# Antibody variants against a helical face of chorismate mutase

The antibody Fv covers a mostly helical surface of Streptomyces chorismate mutase, where arginines and a few acidic and polar residues lie among leucines and an isoleucine. Every structure and binding outcome here comes from computation, not experiment.

Target sequence: MRVGDTARTKSRHESDSDPLAAEAQQRRIAEIDDAIIRLMRTRTAASARLETLRVAHGHPRRALSWENSVIRRYRRELGPPGTDLALLLLRML

Starting Fv: VH: QVELVQSGAEVKKPGESLKISCKGSGYTLDDYFIGWVRQAPGKGLEWMGIIDIEDSWTRYSPSFQGQVTISADKSISTAYLQWSSLKASDTAMYYCATLDVSSQSFAYWGQGTLVTVSS VL: DIALTQPASVSGSPGQSITISCTGTSSNIGGYDFVSWYQQHPGKAPKLMIYDVSKRPSGVSNRFSGSKSGNTASLTISGLQAEDEADYYCSSGELGKIAIVFGGGTKLTVL

A model of the two together, with the target as the first chain:
């Protein structure tokens, strides 16, 4: 019987050491990052439009309850780092 | 429209504890971050920290971390500033104010609470 | 933290324009647009006059304007009036966190 069969190295199967598997995973992450960046830019444009609408209606304008709800949502979903991320997103204009 | 009403002036001795309050009027003060600002007699403004009343999340200025406790009771739309052991150097006017997180500016201010600590 | 630097006092005559400076660093005023200005009359709470460097809250006179250049922000009061006599404070923040620093204050005297 051949020693070194896949049955003996079940936890170290060939795909774990495959440089093509690591490269494929890097490409997947890059695609996810592209989507994140695109969504952040879309959010920034929407925020700028919202600010324009608020100024045109003449109120002092900081929908504080809405902005605070954004921060709370990010903190709830992502923990403390989410607060800092939301603060960045709220300022990106 | 947000209005902030603070508790009355306090005269205390060194070593005593104190808790002062900042109550919002209006439907949803728990939609605001509340900051505390100190002004010693004849001195400028110093930011102490902020609280999100909704979930009591806090951030302190480094100068005040561990020196005071900021807390809230959202059921009565109230933020608190608390000392466990007052010092004479705590003599100051204390303001609460709403923080606009986008501009990091204080839009609506309470009337202030004068705390005097003397033996 | 180091306070933002303001002149201790400035003065002007009714009808003139005056400018109050607020100098920080590239880490605050120079790098970000979180500059605010507050007016404080004796015995009163501060009042927000300017935010985001140059924006006025509703109800603030257009005689008050703000600007910045490099690490220095400026508050300009045109058409100076007696009621403008007060202490003025600048403040700044940081991107991605809440970290507010005030200037030392400037006493404006109207002669």
């Amino acid at each position: 019987m051949r020693v070194g069969d896949t049955a003996r190295t079940k936890s170290r199967h060939e795909s774990d050491s495959d440089p093509l598997a690591a490269e494929a995973q890097q490409r997947r992450i890059a695609e996810i990052d592209d989507a994140i960046i695109r969504l952040m830019r879309t959010r920034t444009a929407a925020s700028a439009r919202l600010e324009t609408l608020r100024v045109a209606h003449g109120h002092p304008r900081r929908a504080l309850s809405w902005e605070n709800s954004v921060i709370r949502r990010y903190r709830r979903e992502l923990g403390p780092p989410g607060t800092d991320l939301a603060l960045l997103l709220l300022r990106m204009l | 429209q947000v209005e902030l009403v603070q508790s009355g002036a306090e005269v205390k001795k060194p070593g005593e504890s104190l808790k002062i309050s900042c109550k919002g009027s209006g439907y949803t003060l728990d939609d605001y971050f509340i900051g505390w600002v100190r002004q010693a007699p004849g001195k400028g403004l110093e930011w102490m920290g902020i609280i999100d009343i909704e979930d009591s999340w806090t951030r302190y200025s480094p100068s005040f971390q561990g020196q005071v406790t900021i807390s809230a009771d959202k059921s009565i739309s109230t933020a608190y500033l608390q000392w466990s052991s007052l010092k004479a150097s705590d003599t100051a006017m204390y303001y609460c104010a709403t923080l606009d997180v986008s501009s990091q500016s204080f839009a609506y201010w309470g009337q202030g609470t004068l705390v005097t600590v003397s033996s | 933290d180091i306070a933002l630097t303001q002149p201790a006092s400035v003065s002007g005559s009714p009808g003139q324009s005056i400018t109050i400076s607020c100098t920080g660093t590239s880490s605050n005023i120079g790098g970000y647009d979180f500059v605010s200005w507050y007016q404080q009359h004796p015995g009163k709470a501060p009042k927000l006059m300017i935010y985001d460097v140059s924006k006025r809250p509703s109800g603030v006179s257009n005689r008050f304007s703000g600007s910045k250049s490099g690490n220095t922000a400026s508050l300009t009061i045109s058409g100076l009036q007696a009621e403008d006599e007060a202490d003025y404070y600048c403040s700044s923040g940081e991107l991605g966190k809440i970290a507010i620093v005030f200037g030392g204050g400037t006493k404006l005297t109207v002669l």

Numbering is sequential along each chain. Each mutant is compared with the parent, meaning the best design so far.

## Heavy-chain D52E and D100I

Heavy-chain D52 forms salt bridges with target R72 and R75, while D100 rests against target L64, near the like charge of E67. Predicted affinity falls when both are replaced. The mutant cannot be placed reliably, so its contacts cannot tell us which edit is responsible.

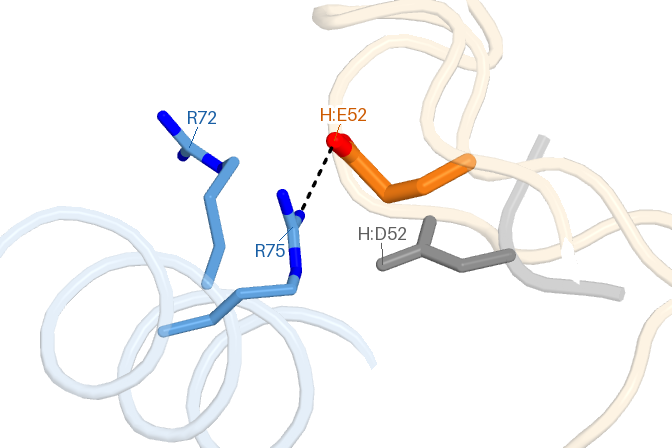
Heavy-chain D52E beside target R72 and R75, with the old side chain gray, the new one orange and target residues blue. These views use one predicted model apiece and draw its polar contacts as dashes; only those that persist from model to model count as bonds in the text.

## Heavy-chain D52W and light-chain D52Q

Both aspartates pair with target arginines, the heavy-chain one with R72 and R75, the light-chain one with R91. Together these edits are expected to hurt. No dependable pose emerges; losing two charge partners is a plausible cause, though tryptophan's bulk may also matter.

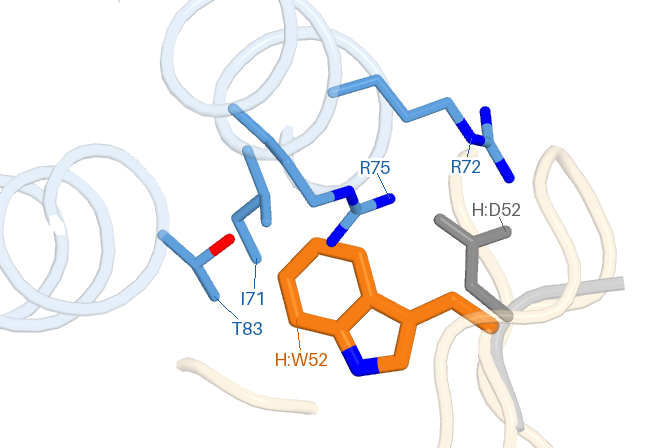
Heavy-chain D52W laid onto the parent's pose, with target I71, R72, R75 and T83.

## Heavy-chain S102V

In CDR-H3, S102 hydrogen-bonds to target E67 and makes a backbone hydrogen bond with R91. Valine is predicted to stabilize the complex, and this mutant becomes the parent.

V102 keeps the backbone bond and settles against target R62 and L90. Nonpolar packing here seems to outweigh the lost bond to E67, even though heavy-chain D100 and V101 also lose their packing against target L64 and I71, respectively.

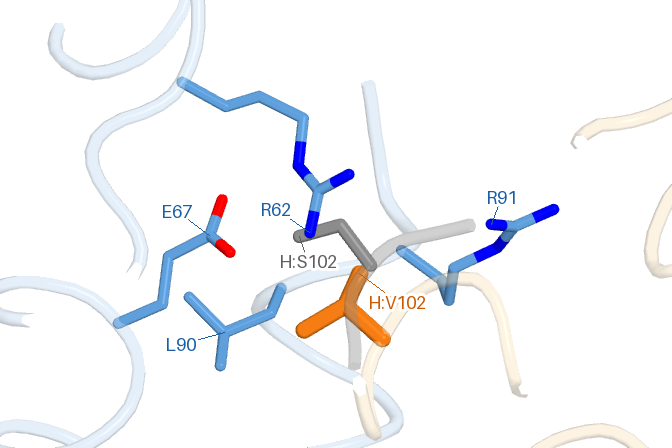
Heavy-chain S102V among target R62, E67, L90 and R91.

## Light-chain D33E and K97Q

D33 in CDR-L1 has a backbone hydrogen bond with target R91, and K97 in CDR-L3 only grazes target D84 and L87. The pair is expected to hurt and is not kept. Q97 remains peripheral, while E33 hardly reaches R91. The lost bond may explain the result, but the edits are not tested separately.

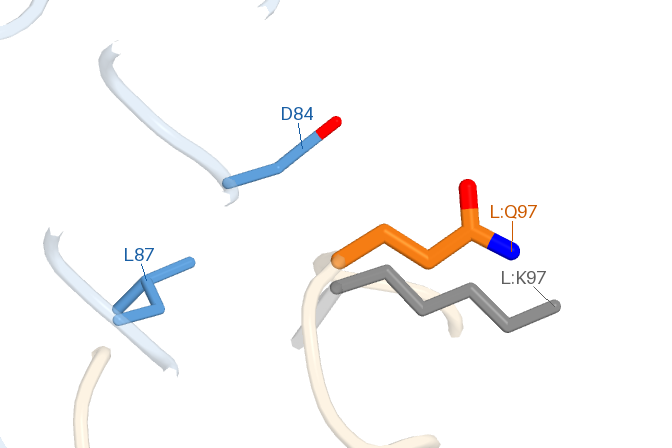
Light-chain K97Q near target D84 and L87.

## Heavy-chain E54Q and D100S

Heavy-chain E54 lies against target R72, and in this parent D100 forms a salt bridge with target R62, still close to E67. With both acids neutralized, predicted affinity falls. Q54 still meets R72, but S100 merely brushes target L64. Losing the R62 bridge may cost more than a new one, between heavy-chain D31 and target R61, returns.

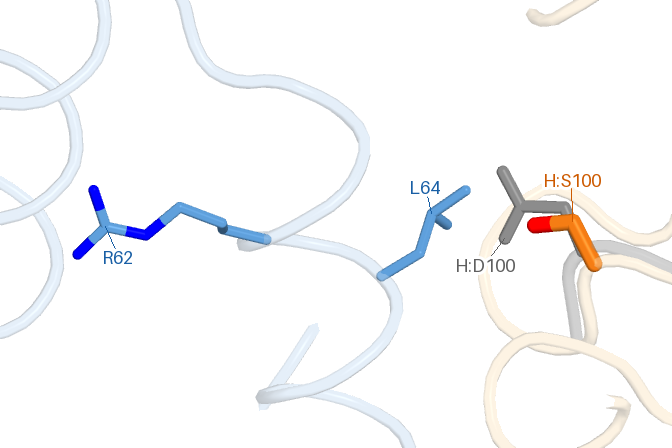
Heavy-chain D100S with target R62 and L64.

## Heavy-chain F33E

The ring of F33, in CDR-H1, leans on target N68. Glutamate is predicted to destabilize the complex severely. Its pose is uncertain, but I suspect that a flexible, charged side chain cannot replace the ring's packing.

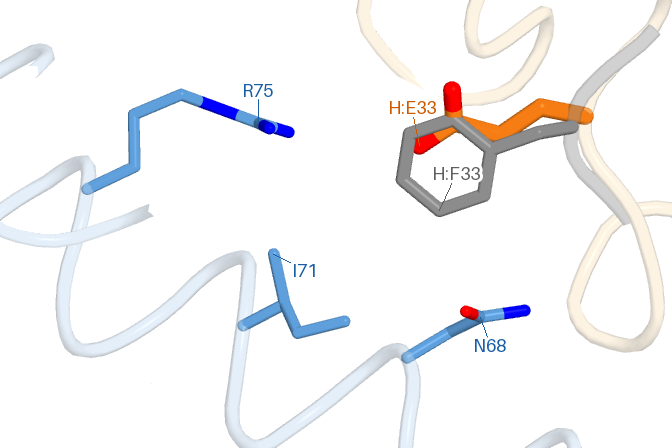
Heavy-chain F33E with target N68, I71 and R75.

## Heavy-chain W57Q and R59H

In CDR-H2, W57 covers target R75 and T83, and R59 pairs with target D84. Predicted affinity falls sharply on changing both. There is no trustworthy pose to inspect, and the loss could reflect the missing aromatic surface, the missing charge or both.

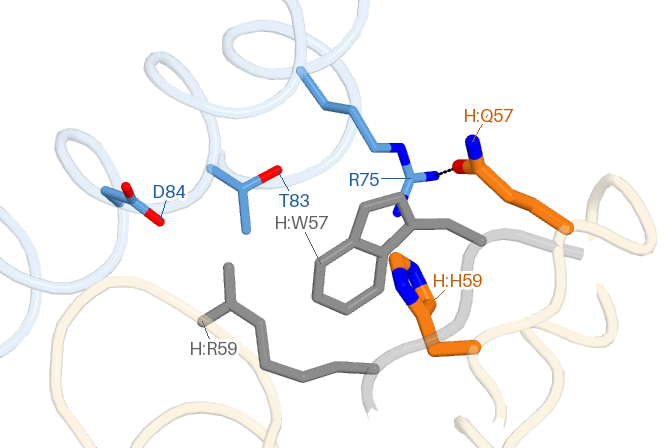
Heavy-chain W57Q and R59H with target R75, T83 and D84.

## Heavy-chain D30N

D30 in CDR-H1 meets target R72 through a backbone hydrogen bond. Asparagine leaves predicted affinity essentially unchanged, so the parent stays. N30 touches target S65, hydrogen-bonds to R72 and makes a backbone bond with N68, suggesting that a neutral polar residue serves about as well here.

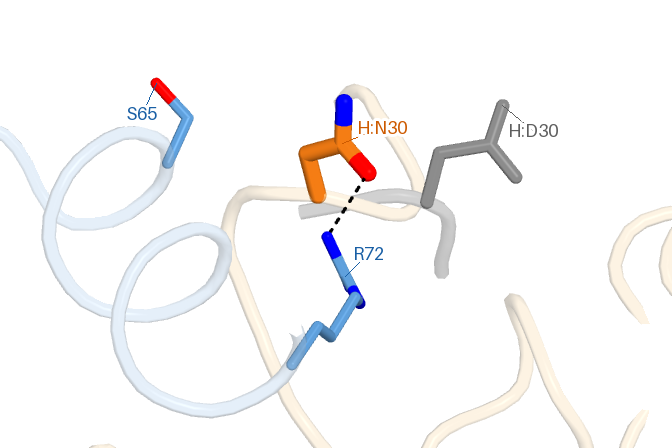
Heavy-chain D30N beside target S65 and R72.

## Heavy-chain D52E

The CDR-H2 aspartate bridging target R72 and R75 now becomes glutamate with no accompanying edit. This is expected to hurt badly, and the mutant has no reliable pose. Since the charge is unchanged, the extra methylene probably puts the carboxylate out of register with the arginines.

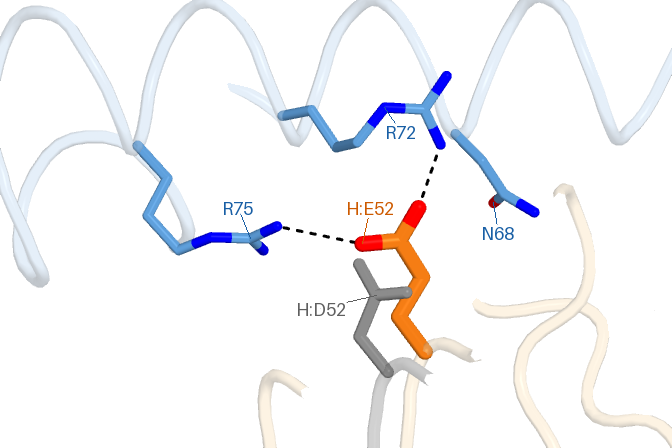
Heavy-chain D52E with target N68, R72 and R75.

## Heavy-chain W57Y and S103T

Heavy-chain W57 rests on target R75 and T83, while S103 in CDR-H3 skims target R91. Predicted affinity rises, and both edits pass into the parent.

Y57 keeps the same partners, T103 lightly touches target R62 and R91, and heavy-chain F33 loses its packing against target N68. These contacts neither explain the gain nor assign it to one edit.

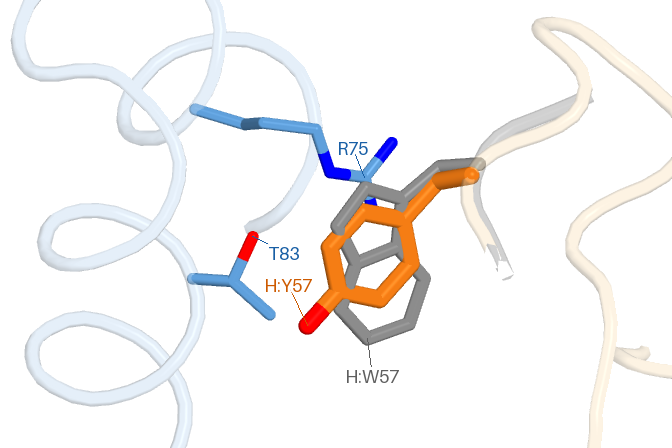
Heavy-chain W57Y against target R75 and T83.

## Heavy-chain F33W

Heavy-chain F33 now makes only glancing contact with target N68 and R75. Tryptophan is expected to help, and it is carried forward. W33 hydrogen-bonds to N68 and lies against R75. The indole likely suits this spot because it offers both an NH donor and a broader face for the arginine.

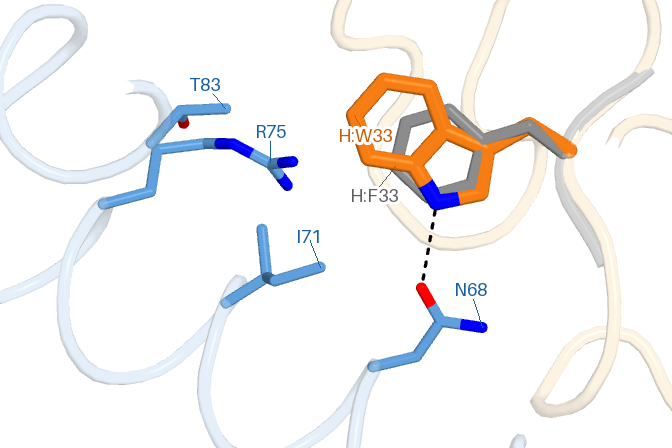
Heavy-chain F33W among target N68, I71, R75 and T83.

## Heavy-chain W33Y and E54V

Heavy-chain W33 engages target N68 and R75, while E54 has both packing and a salt bridge with target R72. The double edit is predicted to destabilize the complex.

Y33 hydrogen-bonds to R75 instead of N68, and V54 keeps the packing without the bridge; either change could be costly. Heavy-chain L29, Y57 and V102 also lose contacts that the parent makes with target R72, P80 and E67, respectively.

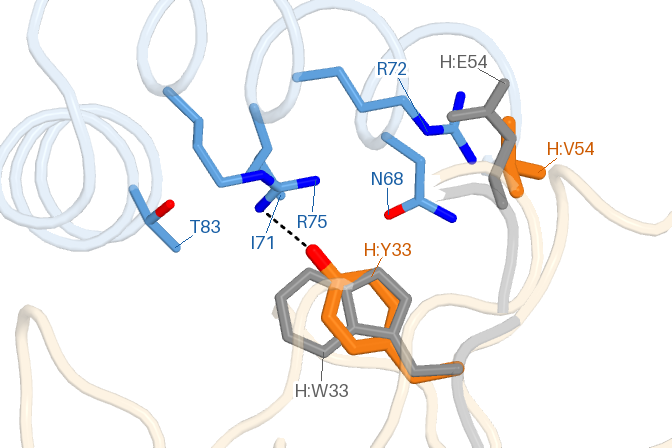
Heavy-chain W33Y and E54V with target N68, I71, R72, R75 and T83.

## Heavy-chain W33E and Y57W

These heavy-chain rings share target R75, with W33 also bonding to target N68 and Y57 reaching P80 and T83. Predicted affinity falls steeply when both are replaced.

E33 makes no lasting contact, and W57 misses P80. Heavy-chain L29 loses its backbone bond with target R72, although V101 regains target I71. The earlier F33E result makes glutamate the likelier main cause.

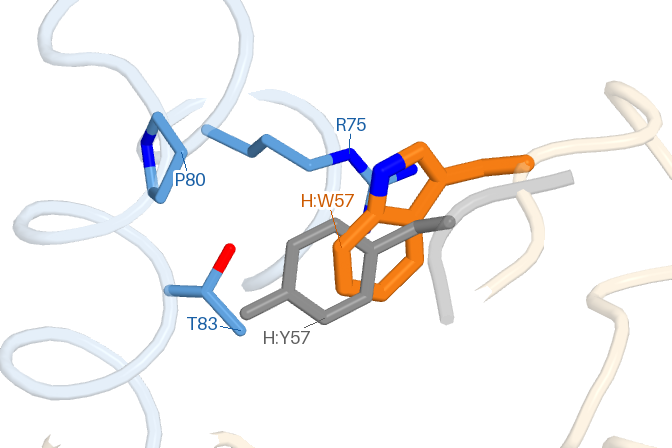
Heavy-chain Y57W with target R75, P80 and T83.

## Heavy-chain D55G

D55 in CDR-H2 forms a salt bridge with target R75. Glycine is expected to hurt greatly. The bridge disappears, G55 scarcely touches target R72, and heavy-chain L29, Y57 and V102 let go of target R72, P80 and E67. Beyond removing a charge, glycine may loosen the loop.

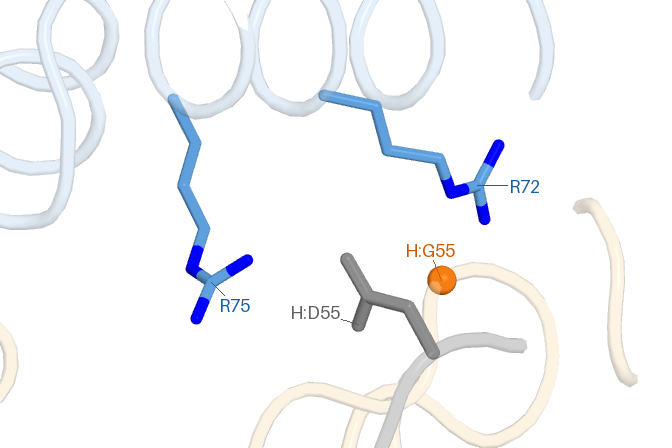
Heavy-chain D55G near target R72 and R75.

## Heavy-chain Y57W

Heavy-chain Y57, spanning target R75, P80 and T83, is this time changed alone. Tryptophan is predicted to destabilize the complex. It retains R75 and T83 but not P80, and heavy-chain V102 slips off target E67. Tyrosine apparently fits better, at least alongside heavy-chain W33.

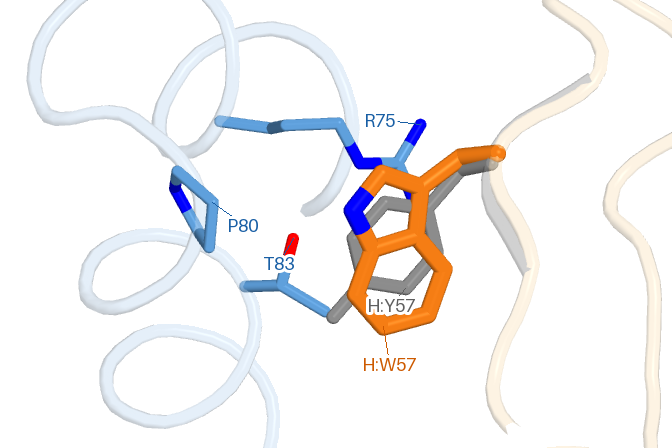
Heavy-chain Y57W beside target R75, P80 and T83.

## Heavy-chain D100E

D100 in CDR-H3 bridges to target R62 despite the nearby acid E67. Lengthening it makes predicted affinity fall. E100 lies against target L64 without the bridge, while heavy-chain W33 gains target I71. The shorter acid seems better placed to meet R62.

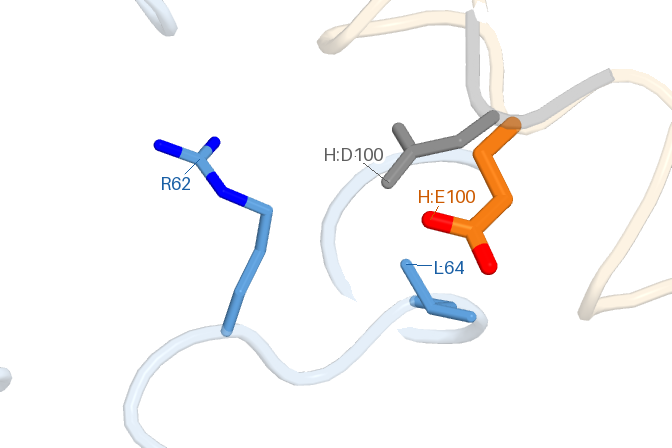
Heavy-chain D100E with target R62 and L64.

## The design with heavy-chain F33W, W57Y, S102V and S103T

The best design of the series carries these four edits and an unchanged light chain. Its predicted affinity is far above that of the starting Fv, with moderate confidence in the modelled interface.

Final sequence: VH: QVELVQSGAEVKKPGESLKISCKGSGYTLDDYWIGWVRQAPGKGLEWMGIIDIEDSYTRYSPSFQGQVTISADKSISTAYLQWSSLKASDTAMYYCATLDVVTQSFAYWGQGTLVTVSS VL: DIALTQPASVSGSPGQSITISCTGTSSNIGGYDFVSWYQQHPGKAPKLMIYDVSKRPSGVSNRFSGSKSGNTASLTISGLQAEDEADYYCSSGELGKIAIVFGGGTKLTVL

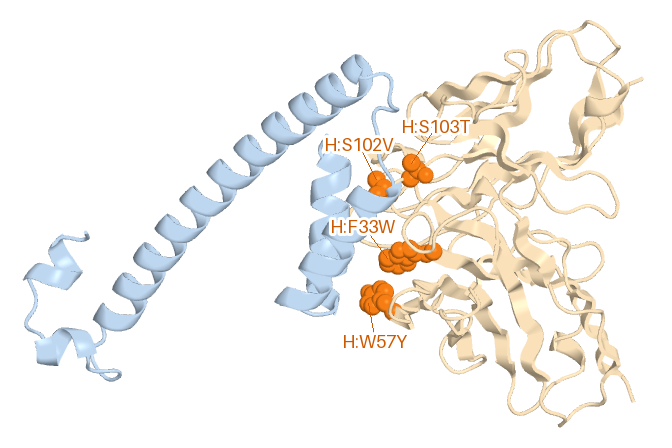
The whole final complex, with the target pale blue, the binder pale orange and side chains that differ from the start as orange spheres.

## What this target wants

The predictions favor well-placed acids facing the target's arginines: heavy-chain D52 and D55 at target R72 and R75, and heavy-chain D100 at target R62. Around R75 they favor aromatic rings, tryptophan at heavy-chain 33 and tyrosine at 57. At heavy-chain 102, beside target L90, nonpolar valine is preferred to serine, while position 30 accepts either aspartate or asparagine.

Heavy-chain E54 and R59 and light-chain D33 and D52 also look worth keeping, though each is changed only alongside another edit. The predictions argue against glutamate at heavy-chain 33, glycine at 55 and longer acids at 52 or 100, where the right charge appears to need the right reach as well.